# Design review: an antibody Fv against a KTSC domain-containing protein from Hymenobacter

The target is a KTSC domain-containing protein from the bacterium Hymenobacter, and the binder is an antibody Fv with one heavy and one light chain. Every structure described here is a computer model, and every effect on binding is a calculated estimate that no experiment has tested.

Target sequence: MIGLRVAQQPRSPREPRLSRQVVDSQLVIKKVKRRPIRSTSLKAVGYEADTLALEIEYRNGRVVRYTGVSEAVYQALLTVPGKALFVEQVLEGSGYEREQVR

Starting design, heavy chain then light chain: VH: EVQLVESGPALVKPTQTLTLTCSFSGFSLSAPGTMVSWIRQPPGKALEWLALIGYIAGKDYITYSSSLKTRLTISKDTSKSQVVLTMTNMDPVDTATYYCARERFYRDLDSGIFDLWGRGTLVTVSS VL: QPVLTQPPSASGTPGQRVTISCSGSSSNFARTDVSWYQQVPGTAPKLLIYGNNKRPSGVPDRFSGSKSATSASLAISGLQSEDEADYYCAALEDIDTAIMVFGGGTKLTVL

Here is the predicted structure of the unmutated complex.
């Protein structure tokens, strides 16, 4: 696991493990809902506070998920211009657990 | 007292590297949407934005002007509440008053705003 | 890269209304907000208008601003001698990199 050297808040006591388990009746998958953003490089972003998951959708259809992202970081992404630069410098630079999910 | 103060050499020779320090008080780069920028103004001429630095969840957020980015480096010293600008290969046309300013960003505004300025420091580039 | 164009000078007499324009040549200008700065000679600039038309605390209501897709305007009504200054607009050059640009400035003379 790439260590996170950036300070981040302790995780909620709620475990996100339910998204992986198959239970008696149905698999409950918590999807990150993405919304369009104003950027020439990015198409949409989404955040799920319960799992601390931030997703970036690129215009070529790629989707990258970062895990362990605080809501403060998500709000900063929404606040500052230069969304693609923010992804490069803050998200990629912070060592978040990262997964290309599409 | 909320302020920014620029410091650095008044005279620099051509080809030398300029280092300017912005010492600020009364606010933090950790505050949401709060950054420090450098702006310069040659005597009798227009304002020119140079660079900004912010600090978001332990990471620097940095942008440079398109025309000067190969000559500029901006950094911070968190322990001293300082921002440092370095500009390489100085030339007489770089003679200007250099300002640091607080740049604020808000979710409902599509721009930064410079709501607090230092008094500026004149840097003359001459042989 | 886009340039913000201002007239180099403007003038008026006390009590008149004066406007100062700021024109953007790029499609990015339509998507950005403008701020205005007043610089009295020998001093640092100060924020006068932000978000196209909003005044910070302490700025008289005779200063107002507006913006269209291609132009922004600063209006000064009831012109006073202390309004003699340089005025600059500022906006994002590029929303992808957070680069700001200033207009060339307008020197306002009160006759």
């Amino acid at each position: 696991m790439i260590g996170l050297r950036v300070a981040q808040q302790p995780r909620s006591p709620r475990e996100p493990r339910l998204s992986r388990q198959v239970v008696d009746s149905q698999l409950v998958i918590k999807k990150v809902k993405r919304r369009p953003i104003r950027s020439t490089s990015l198409k949409a972003v989404g955040y799920e506070a319960d799992t601390l998951a931030l997703e970036i959708e690129y215009r070529n259809g790629r989707v990258v998920r970062y895990t362990g992202v605080s809501e403060a970081v998500y709000q900063a992404l929404l606040t500052v211009p230069g969304k693609a630069l923010f992804v490069e410098q803050v998200l990629e630079g912070s060592g978040y657990e990262r997964e290309q999910v599409r | 007292e909320v302020q920014l103060v620029e410091s650095g050499p008044a005279l620099v020779k051509p080809t030398q590297t300029l280092t300017l320090t912005c010492s600020f008080s009364g606010f933090s780069l950790s505050a949401p949407g709060t950054m420090v920028s450098w702006i310069r103004q040659p005597p009798g001429k227009a304002l020119e934005w140079l660079a900004l630095i912010g600090y978001i969840a332990g990471k620097d957020y940095i942008t440079y002007s398109s025309s000067l980015k190969t000559r500029l480096t901006i950094s911070k010293d968190t322990s001293k509440s300082q921002v440092v600008l370095t500009m390489t290969n100085m030339d007489p046309v770089d003679t200007a008053t250099y300002y640091c300013a607080r740049e604020r960003f808000y979710r409902d505004l599509d721009s930064g705003i410079f709501d607090l300025w230092g008094r500026g420091t004149l840097v003359t580039v001459s042989s | 890269q886009p340039v913000l164009t201002q007239p180099p000078s403007a003038s008026g007499t006390p009590g008149q209304r004066v406007t100062i324009s700021c024109s953007g040549s790029s499609s990015n200008f339509a998507r950005t907000d403008v701020s205005w700065y007043q610089q009295v000679p020998g001093t640092a600039p100060k924020l006068l208008i932000y978000g196209n038309n909003k005044r910070p605390s302490g700025v008289p209501d005779r200063f107002s601003g507006s913006k269209s897709a291609t132009s922004a305007s600063l209006a000064i009504s009831g012109l006073q001698s202390e309004d003699e200054a340089d005025y600059y607009c500022a906006a994002l050059e590029d929303i992808d990199t957070a680069i700001m640009v200033f207009g060339g400035g307008t020197k306002l003379t009160v006759l």

Residues are numbered sequentially along each chain, not by an antibody scheme. In the starting model, the binder covers two neighboring parts of the target: the loop from Arg38 to Ser41, and a helical region from Val73 to Ser94, interrupted by a short turn at Val80 to Gly82. The heavy chain lies mostly over the helices. Its Ile56 nestles among target Ala76, Phe86 and Val90, its Tyr61 hydrogen-bonds to the backbone of target Pro81 and Gly82 while covering Leu85 and Phe86, and its Lys59 reaches the backbone of target Gly93. The light chain handles the turn and the loop. Its Leu92 and Ala98 sit against target Pro81, and its Asp96 hydrogen-bonds to target Ser39 and Thr40. Each trial below changes the best design so far, and the changes are kept only if the new version ranks higher.

**Trial 1.** The replacements are heavy Tyr61Asp + heavy Arg107Tyr. Tyr61, in CDR-H2, makes the backbone hydrogen bonds and ring contacts just described. Arg107, in CDR-H3, hydrogen-bonds to target Gln75 and lies along Leu78. Together the replacements bring a large predicted loss, and the starting design remains the best so far. The model finds no reliable placement for either new side chain, so there are no new contacts to interpret. A small, charged Asp probably cannot replace an aromatic ring over target Leu85 and Phe86, but this pair cannot show how much each change contributes.

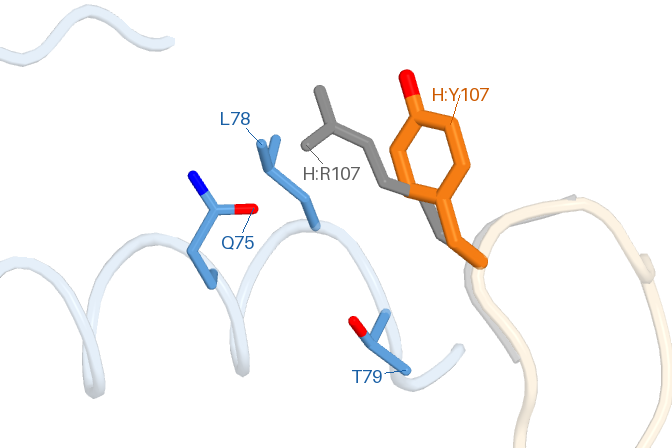
Heavy Arg107Tyr laid onto the earlier design's pose, near target Gln75, Leu78 and Thr79, with the old side chain gray, the new one orange and the target blue. Here and below, any dashes link polar atoms that lie close in one sampled model; the text follows the consensus of the predictions, so the two can differ.

**Trial 2.** Heavy Asp110Ala removes an acid from CDR-H3 that only grazes target Arg38. Predicted affinity is essentially unchanged, and the replacement is not carried forward. Ala110 now rests against Arg38, while heavy Asp108, through its backbone, and light Asp33, through a salt bridge, also engage that arginine. These neighboring contacts may make up for the missing acid.

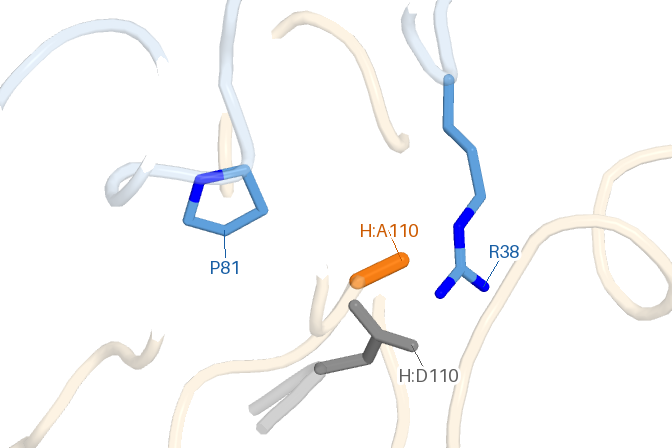
Heavy Asp110Ala beside target Arg38 and Pro81.

**Trial 3.** Two replacements arrive together, heavy Tyr106Phe + light Ile95Pro. Tyr106, in CDR-H3, has only slight contact with target Thr79. Ile95, in CDR-L3, pairs backbone to backbone with target Gly82. The pair ranks higher, a plain predicted gain, and both changes are carried forward. Phe106 still meets Thr79 only lightly. Pro95 rests on target Ser39 and Thr40 and pairs through its backbone with both Gly82 and Lys83. Elsewhere, heavy Tyr61 gains a hydrogen bond to the backbone of target Phe86 and contact with Val90. The added contacts around Pro95 may help, but the trial does not separate the two replacements.

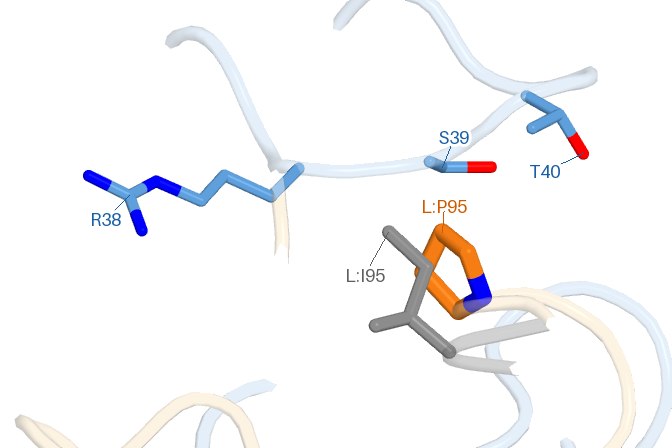
Light Ile95Pro beside target Arg38, Ser39 and Thr40.

**Trial 4.** Light Asp94Asn swaps a charged side chain in CDR-L3 for a neutral one of similar size. Asp94 hydrogen-bonds to target Thr40. The predicted effect is close to nil, so Asp94 stays. Asn94 loses that hydrogen bond and keeps only a light touch on Thr40, which suggests that this bond contributes little to the modelled binding.

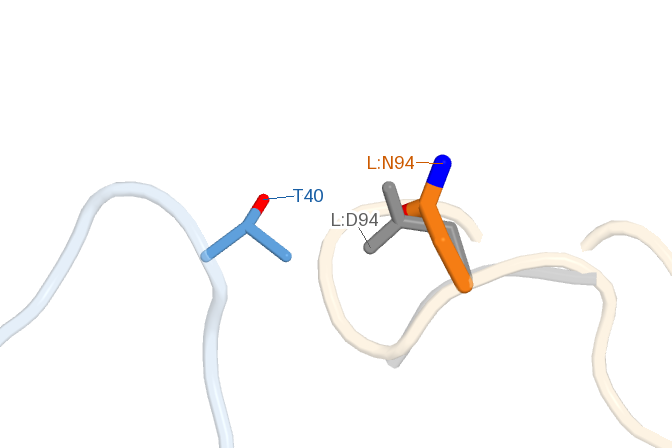
Light Asp94Asn beside target Thr40, with the old binder laid onto the new pose.

**Trial 5.** Light Pro95Trp puts a large aromatic ring where Pro95 now covers target Ser39 and Thr40. It ranks level with the best design so far, which keeps its proline. Trp95 shifts toward target Arg38 and Ser39 and preserves the backbone pairing with Gly82 and Lys83, while light Asp96 loses a hydrogen bond to Thr40. The unchanged backbone pairing may be why such different side chains score alike.

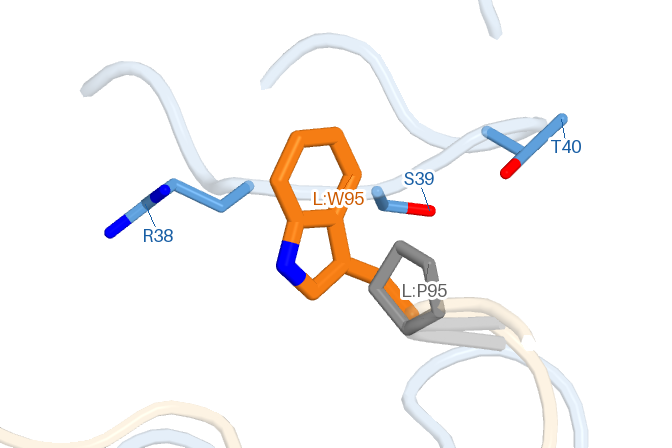
Light Pro95Trp beside target Arg38, Ser39 and Thr40.

**Trial 6.** Light Asp96Asn changes the most connected residue of CDR-L3. In the best design so far, Asp96 hydrogen-bonds to the side chains of target Ser39, Thr40 and Ser41 and to the backbone of Thr40 and Ser41, while its own backbone pairs with Ala84 and Leu85. The replacement is predicted to diminish binding severely, and Asp96 is kept. Asn96 holds on to Thr40 but loses Ser39, Ser41 and the backbone pairing. Asn is nearly the same size as Asp but uncharged, so the negative charge probably matters in this cluster of hydroxyl groups.

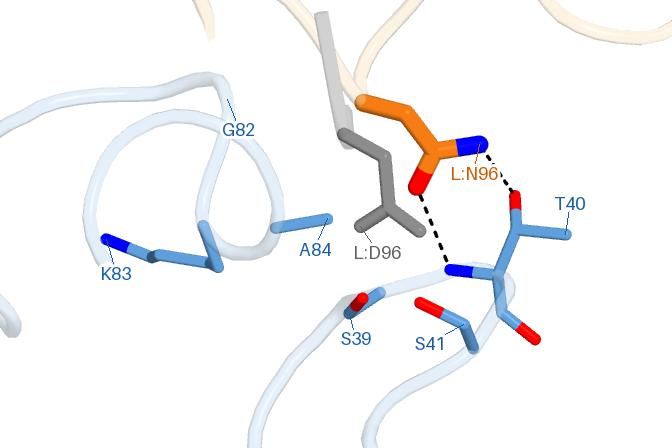
Light Asp96Asn among target Ser39, Thr40, Ser41, Gly82, Lys83 and Ala84.

**Trial 7.** Light Arg31Leu replaces a positive residue in CDR-L1 with a greasy one. Arg31 sits near target Arg59, positive beside positive, and makes no favorable contact of note. Predicted affinity rises plainly, and Leu31 is carried forward. It rests against target Arg38 and Thr40, and light Pro95 now reaches Arg38 too. Relief from the repulsion between like charges, together with the new contact, is a likely explanation.

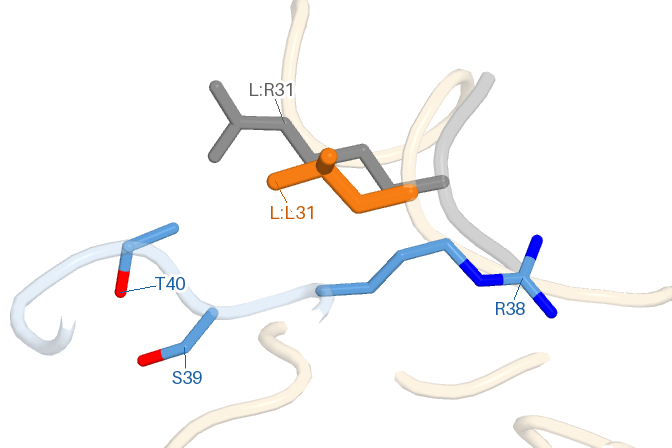
Light Arg31Leu beside target Arg38, Ser39 and Thr40.

**Trial 8.** Heavy Arg107Ser trims a long, charged side chain in CDR-H3 to a short, polar one. Arg107 hydrogen-bonds to target Gln75 and lies on Leu78, but it also sits close to the like-charged Arg35. The replacement is predicted to boost binding by a plain margin, and Ser107 joins the best design so far. Ser107 makes only slight contact with target Thr79. Nearby, heavy Met35 moves from target Val80 to Pro81, and heavy Ile56 gives up Val80 and Val90 but keeps Phe86. Removing a positive charge from beside Arg35 probably outweighs the lost hydrogen bond.

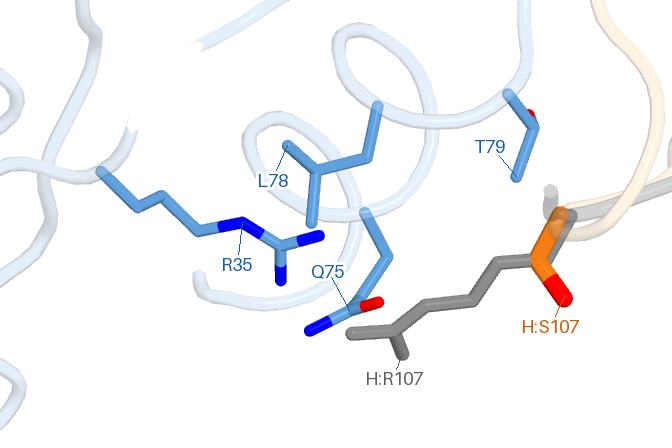
Heavy Arg107Ser near target Arg35, Gln75, Leu78 and Thr79.

**Trial 9.** The replacements are heavy Tyr61Trp + heavy Glu103Arg. Tyr61 now covers target Val80, Leu85, Phe86 and Val90 and hydrogen-bonds to the backbone of Pro81, Gly82 and Phe86. Glu103, in CDR-H3, only skims Pro81. The pair ranks lower, a plain predicted loss, and neither change is kept. Trp61 still covers Leu85, Phe86 and Val90 but makes none of the three hydrogen bonds, while Arg103 touches Pro81 as faintly as Glu103 did. The missing hydrogen bonds are a plausible cause, although Glu103Arg may also contribute.

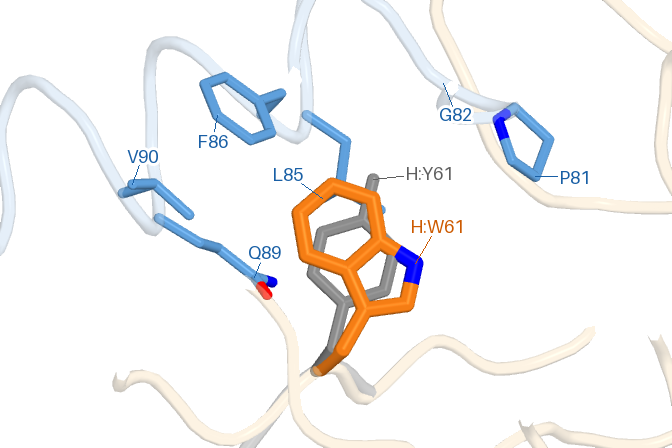
Heavy Tyr61Trp near target Pro81, Gly82, Leu85, Phe86, Gln89 and Val90, with the old binder laid onto the new pose.

**Trial 10.** Light Asp96Glu keeps the negative charge at this position but lengthens the side chain. Asp96 still has the full set of contacts described in trial 6. The result is a large predicted loss, and Asp96 stays. Glu96 keeps hydrogen bonds to target Ser39, Thr40 and Ser41, yet it loses its backbone pairing with Ala84, and several heavy-chain contacts rearrange. Charge alone therefore seems insufficient, and the extra length probably fits poorly.

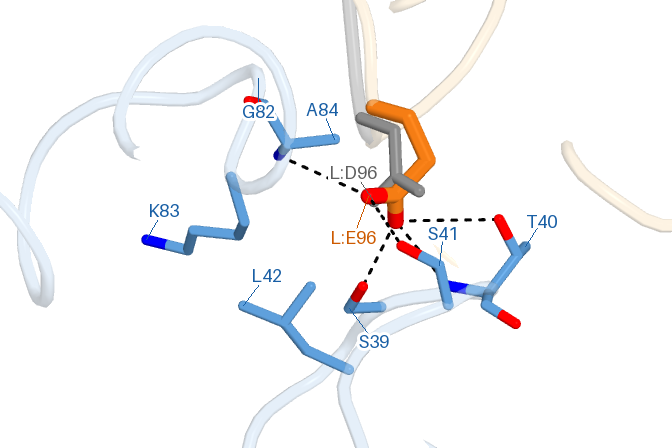
Light Asp96Glu among target Ser39, Thr40, Ser41, Leu42, Gly82, Lys83 and Ala84, with the old binder laid onto the new pose.

**Trial 11.** Heavy Lys59Asn + heavy Glu103Ile are tested together. Lys59, in CDR-H2, lies against target Val90 and Gly93 and hydrogen-bonds to the Gly93 backbone, while Glu103 again only skims Pro81. The predicted effect is plainly negative, and both original residues remain. Asn59 switches to Gln89 and a hydrogen bond with Ser94, and Ile103 has no steady contact with the target. Heavy Phe105 also loses Val80. The contacts do not show which replacement is responsible.

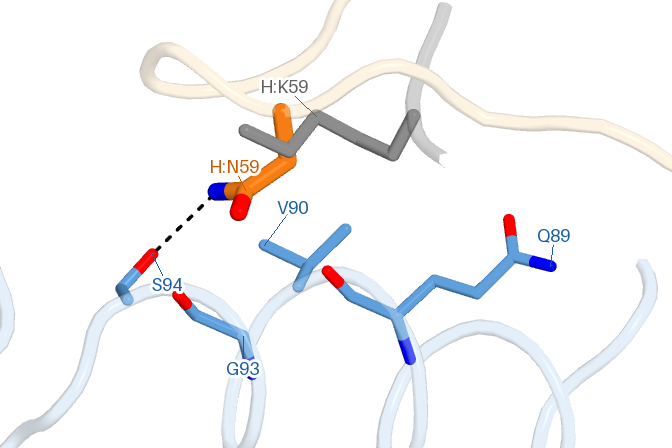
Heavy Lys59Asn near target Gln89, Val90, Gly93 and Ser94.

**Trial 12.** Light Thr97Ser removes one methyl group in CDR-L3, where Thr97 lightly touches target Gly82 and Leu85. There is no meaningful predicted change, and Thr97 stays. Ser97 has equally light contact with Pro81 and Gly82, consistent with so small a change at a marginal position.

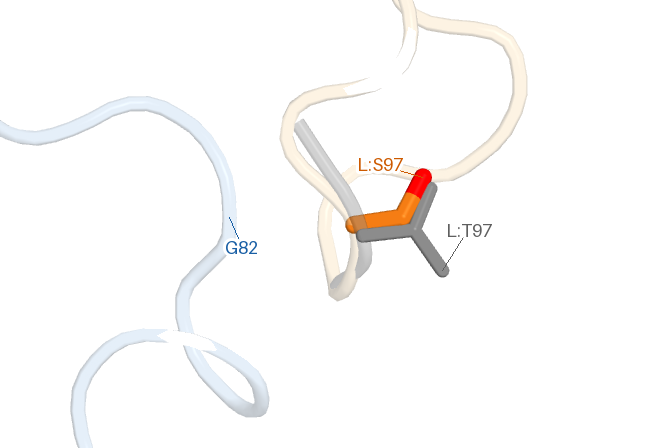
Light Thr97Ser beside target Gly82.

**Trial 13.** The replacements are light Ala30Gly + light Ala98Trp. Ala30, in CDR-L1, has a faint contact with target Arg38, and Ala98, in CDR-L3, sits against Pro81. Predicted affinity falls sharply, and both alanines are retained. Gly30 gains a hydrogen bond from its backbone to Arg38, and Trp98 still rests on Pro81, but heavy Met35 loses Pro81 and light Pro95 loses Ser39. The much larger Trp may crowd its neighbors, though the listed contacts do not fully explain the size of the loss or assign it to one change.

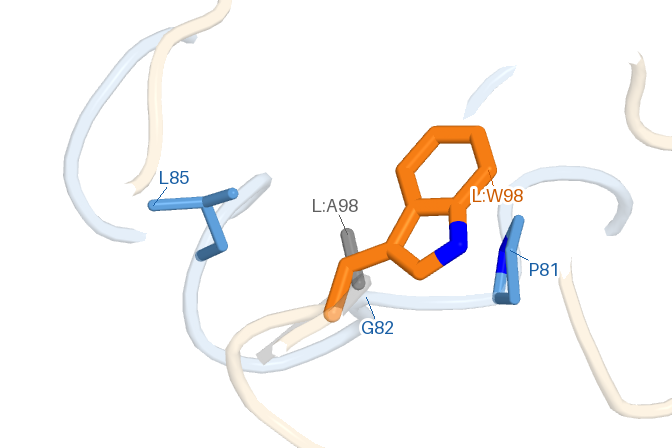
Light Ala98Trp near target Pro81, Gly82 and Leu85.

**Trial 14.** Heavy Lys59Ser tests position 59 alone, replacing the lysine that touches Val90 and Gly93 and bonds to the Gly93 backbone. Predicted affinity holds steady, and Lys59 stays. Ser59 keeps contact with target Val90 and trades the Gly93 bond for one with Ser94. One polar contact at this edge appears able to stand in for another.

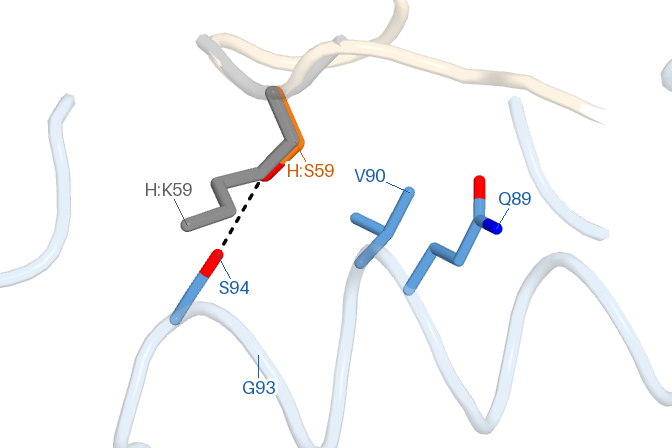
Heavy Lys59Ser near target Gln89, Val90, Gly93 and Ser94.

**Trial 15.** Heavy Ile56Lys places a positive charge in the middle of CDR-H2, where Ile56 rests on target Phe86. The computed effect is a large loss, and Ile56 is kept. Lys56 lies against Val80 instead, and heavy Tyr61 loses both its bond to the Phe86 backbone and its contact with Val90. A charged side chain is probably a poor match for this greasy surface.

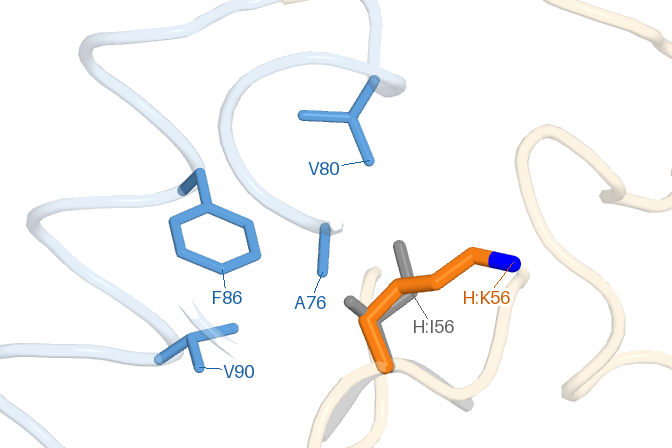
Heavy Ile56Lys near target Ala76, Val80, Phe86 and Val90.

**Trial 16.** Light Asp96Gly removes the whole side chain that hydrogen-bonds to target Ser39, Thr40 and Ser41. It ranks far lower than the best design so far, which keeps Asp96. The model gives no reliable placement for Gly96, so its contacts cannot be read. Losing every side-chain hydrogen bond at this position is the likely reason.

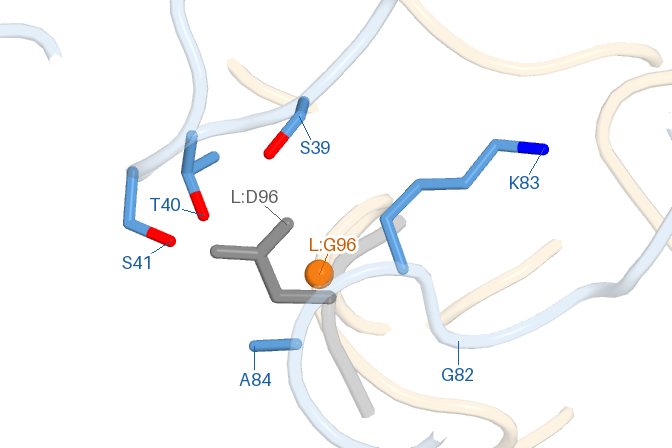
Light Asp96Gly laid onto the earlier design's pose, among target Ser39, Thr40, Ser41, Gly82, Lys83 and Ala84.

The best design overall is the one formed in trial 8. It differs from the start by heavy Tyr106Phe, heavy Arg107Ser, light Arg31Leu and light Ile95Pro, and its predicted gain over the start is large.

Final design, heavy chain then light chain: VH: EVQLVESGPALVKPTQTLTLTCSFSGFSLSAPGTMVSWIRQPPGKALEWLALIGYIAGKDYITYSSSLKTRLTISKDTSKSQVVLTMTNMDPVDTATYYCARERFFSDLDSGIFDLWGRGTLVTVSS VL: QPVLTQPPSASGTPGQRVTISCSGSSSNFALTDVSWYQQVPGTAPKLLIYGNNKRPSGVPDRFSGSKSATSASLAISGLQSEDEADYYCAALEDPDTAIMVFGGGTKLTVL

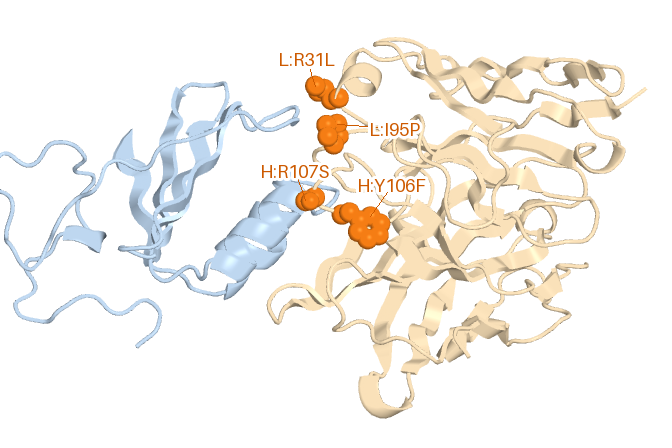
The whole final complex, with the target pale blue, the binder pale orange and the side chains that differ from the start shown as orange spheres.

**What this target wants from a binder.** The predictions most clearly favor aspartate at light position 96. It faces target Ser39, Thr40 and Ser41, and the neutral, longer and absent side chains tried there all bring large predicted losses. Heavy position 56 calls for a greasy side chain over target Phe86, and lysine there is strongly disfavored. Heavy Tyr61 appears valuable because it combines ring contacts with hydrogen bonds to the target backbone, but both of its replacements were tested alongside another change, so that lesson is less certain.

The predictions also favor keeping positive charge away from the target's arginines. Replacing light Arg31 with leucine and heavy Arg107 with serine each helps on its own. Acids suit target Arg38, where heavy Asp110 and light Asp33 form salt bridges in the final model, although alanine at heavy 110 cost nothing when tested in the starting design.

Other positions look more forgiving. Light 95 accepts proline or tryptophan equally well, provided its backbone pairing with Gly82 and Lys83 remains. Light Asp94 and Thr97 tolerate close relatives, and heavy Lys59 tolerates serine. A bulky residue at light 98 and changes at heavy Glu103 deserve caution, since they appear only in pairs that ranked lower, and no trial isolates their effects.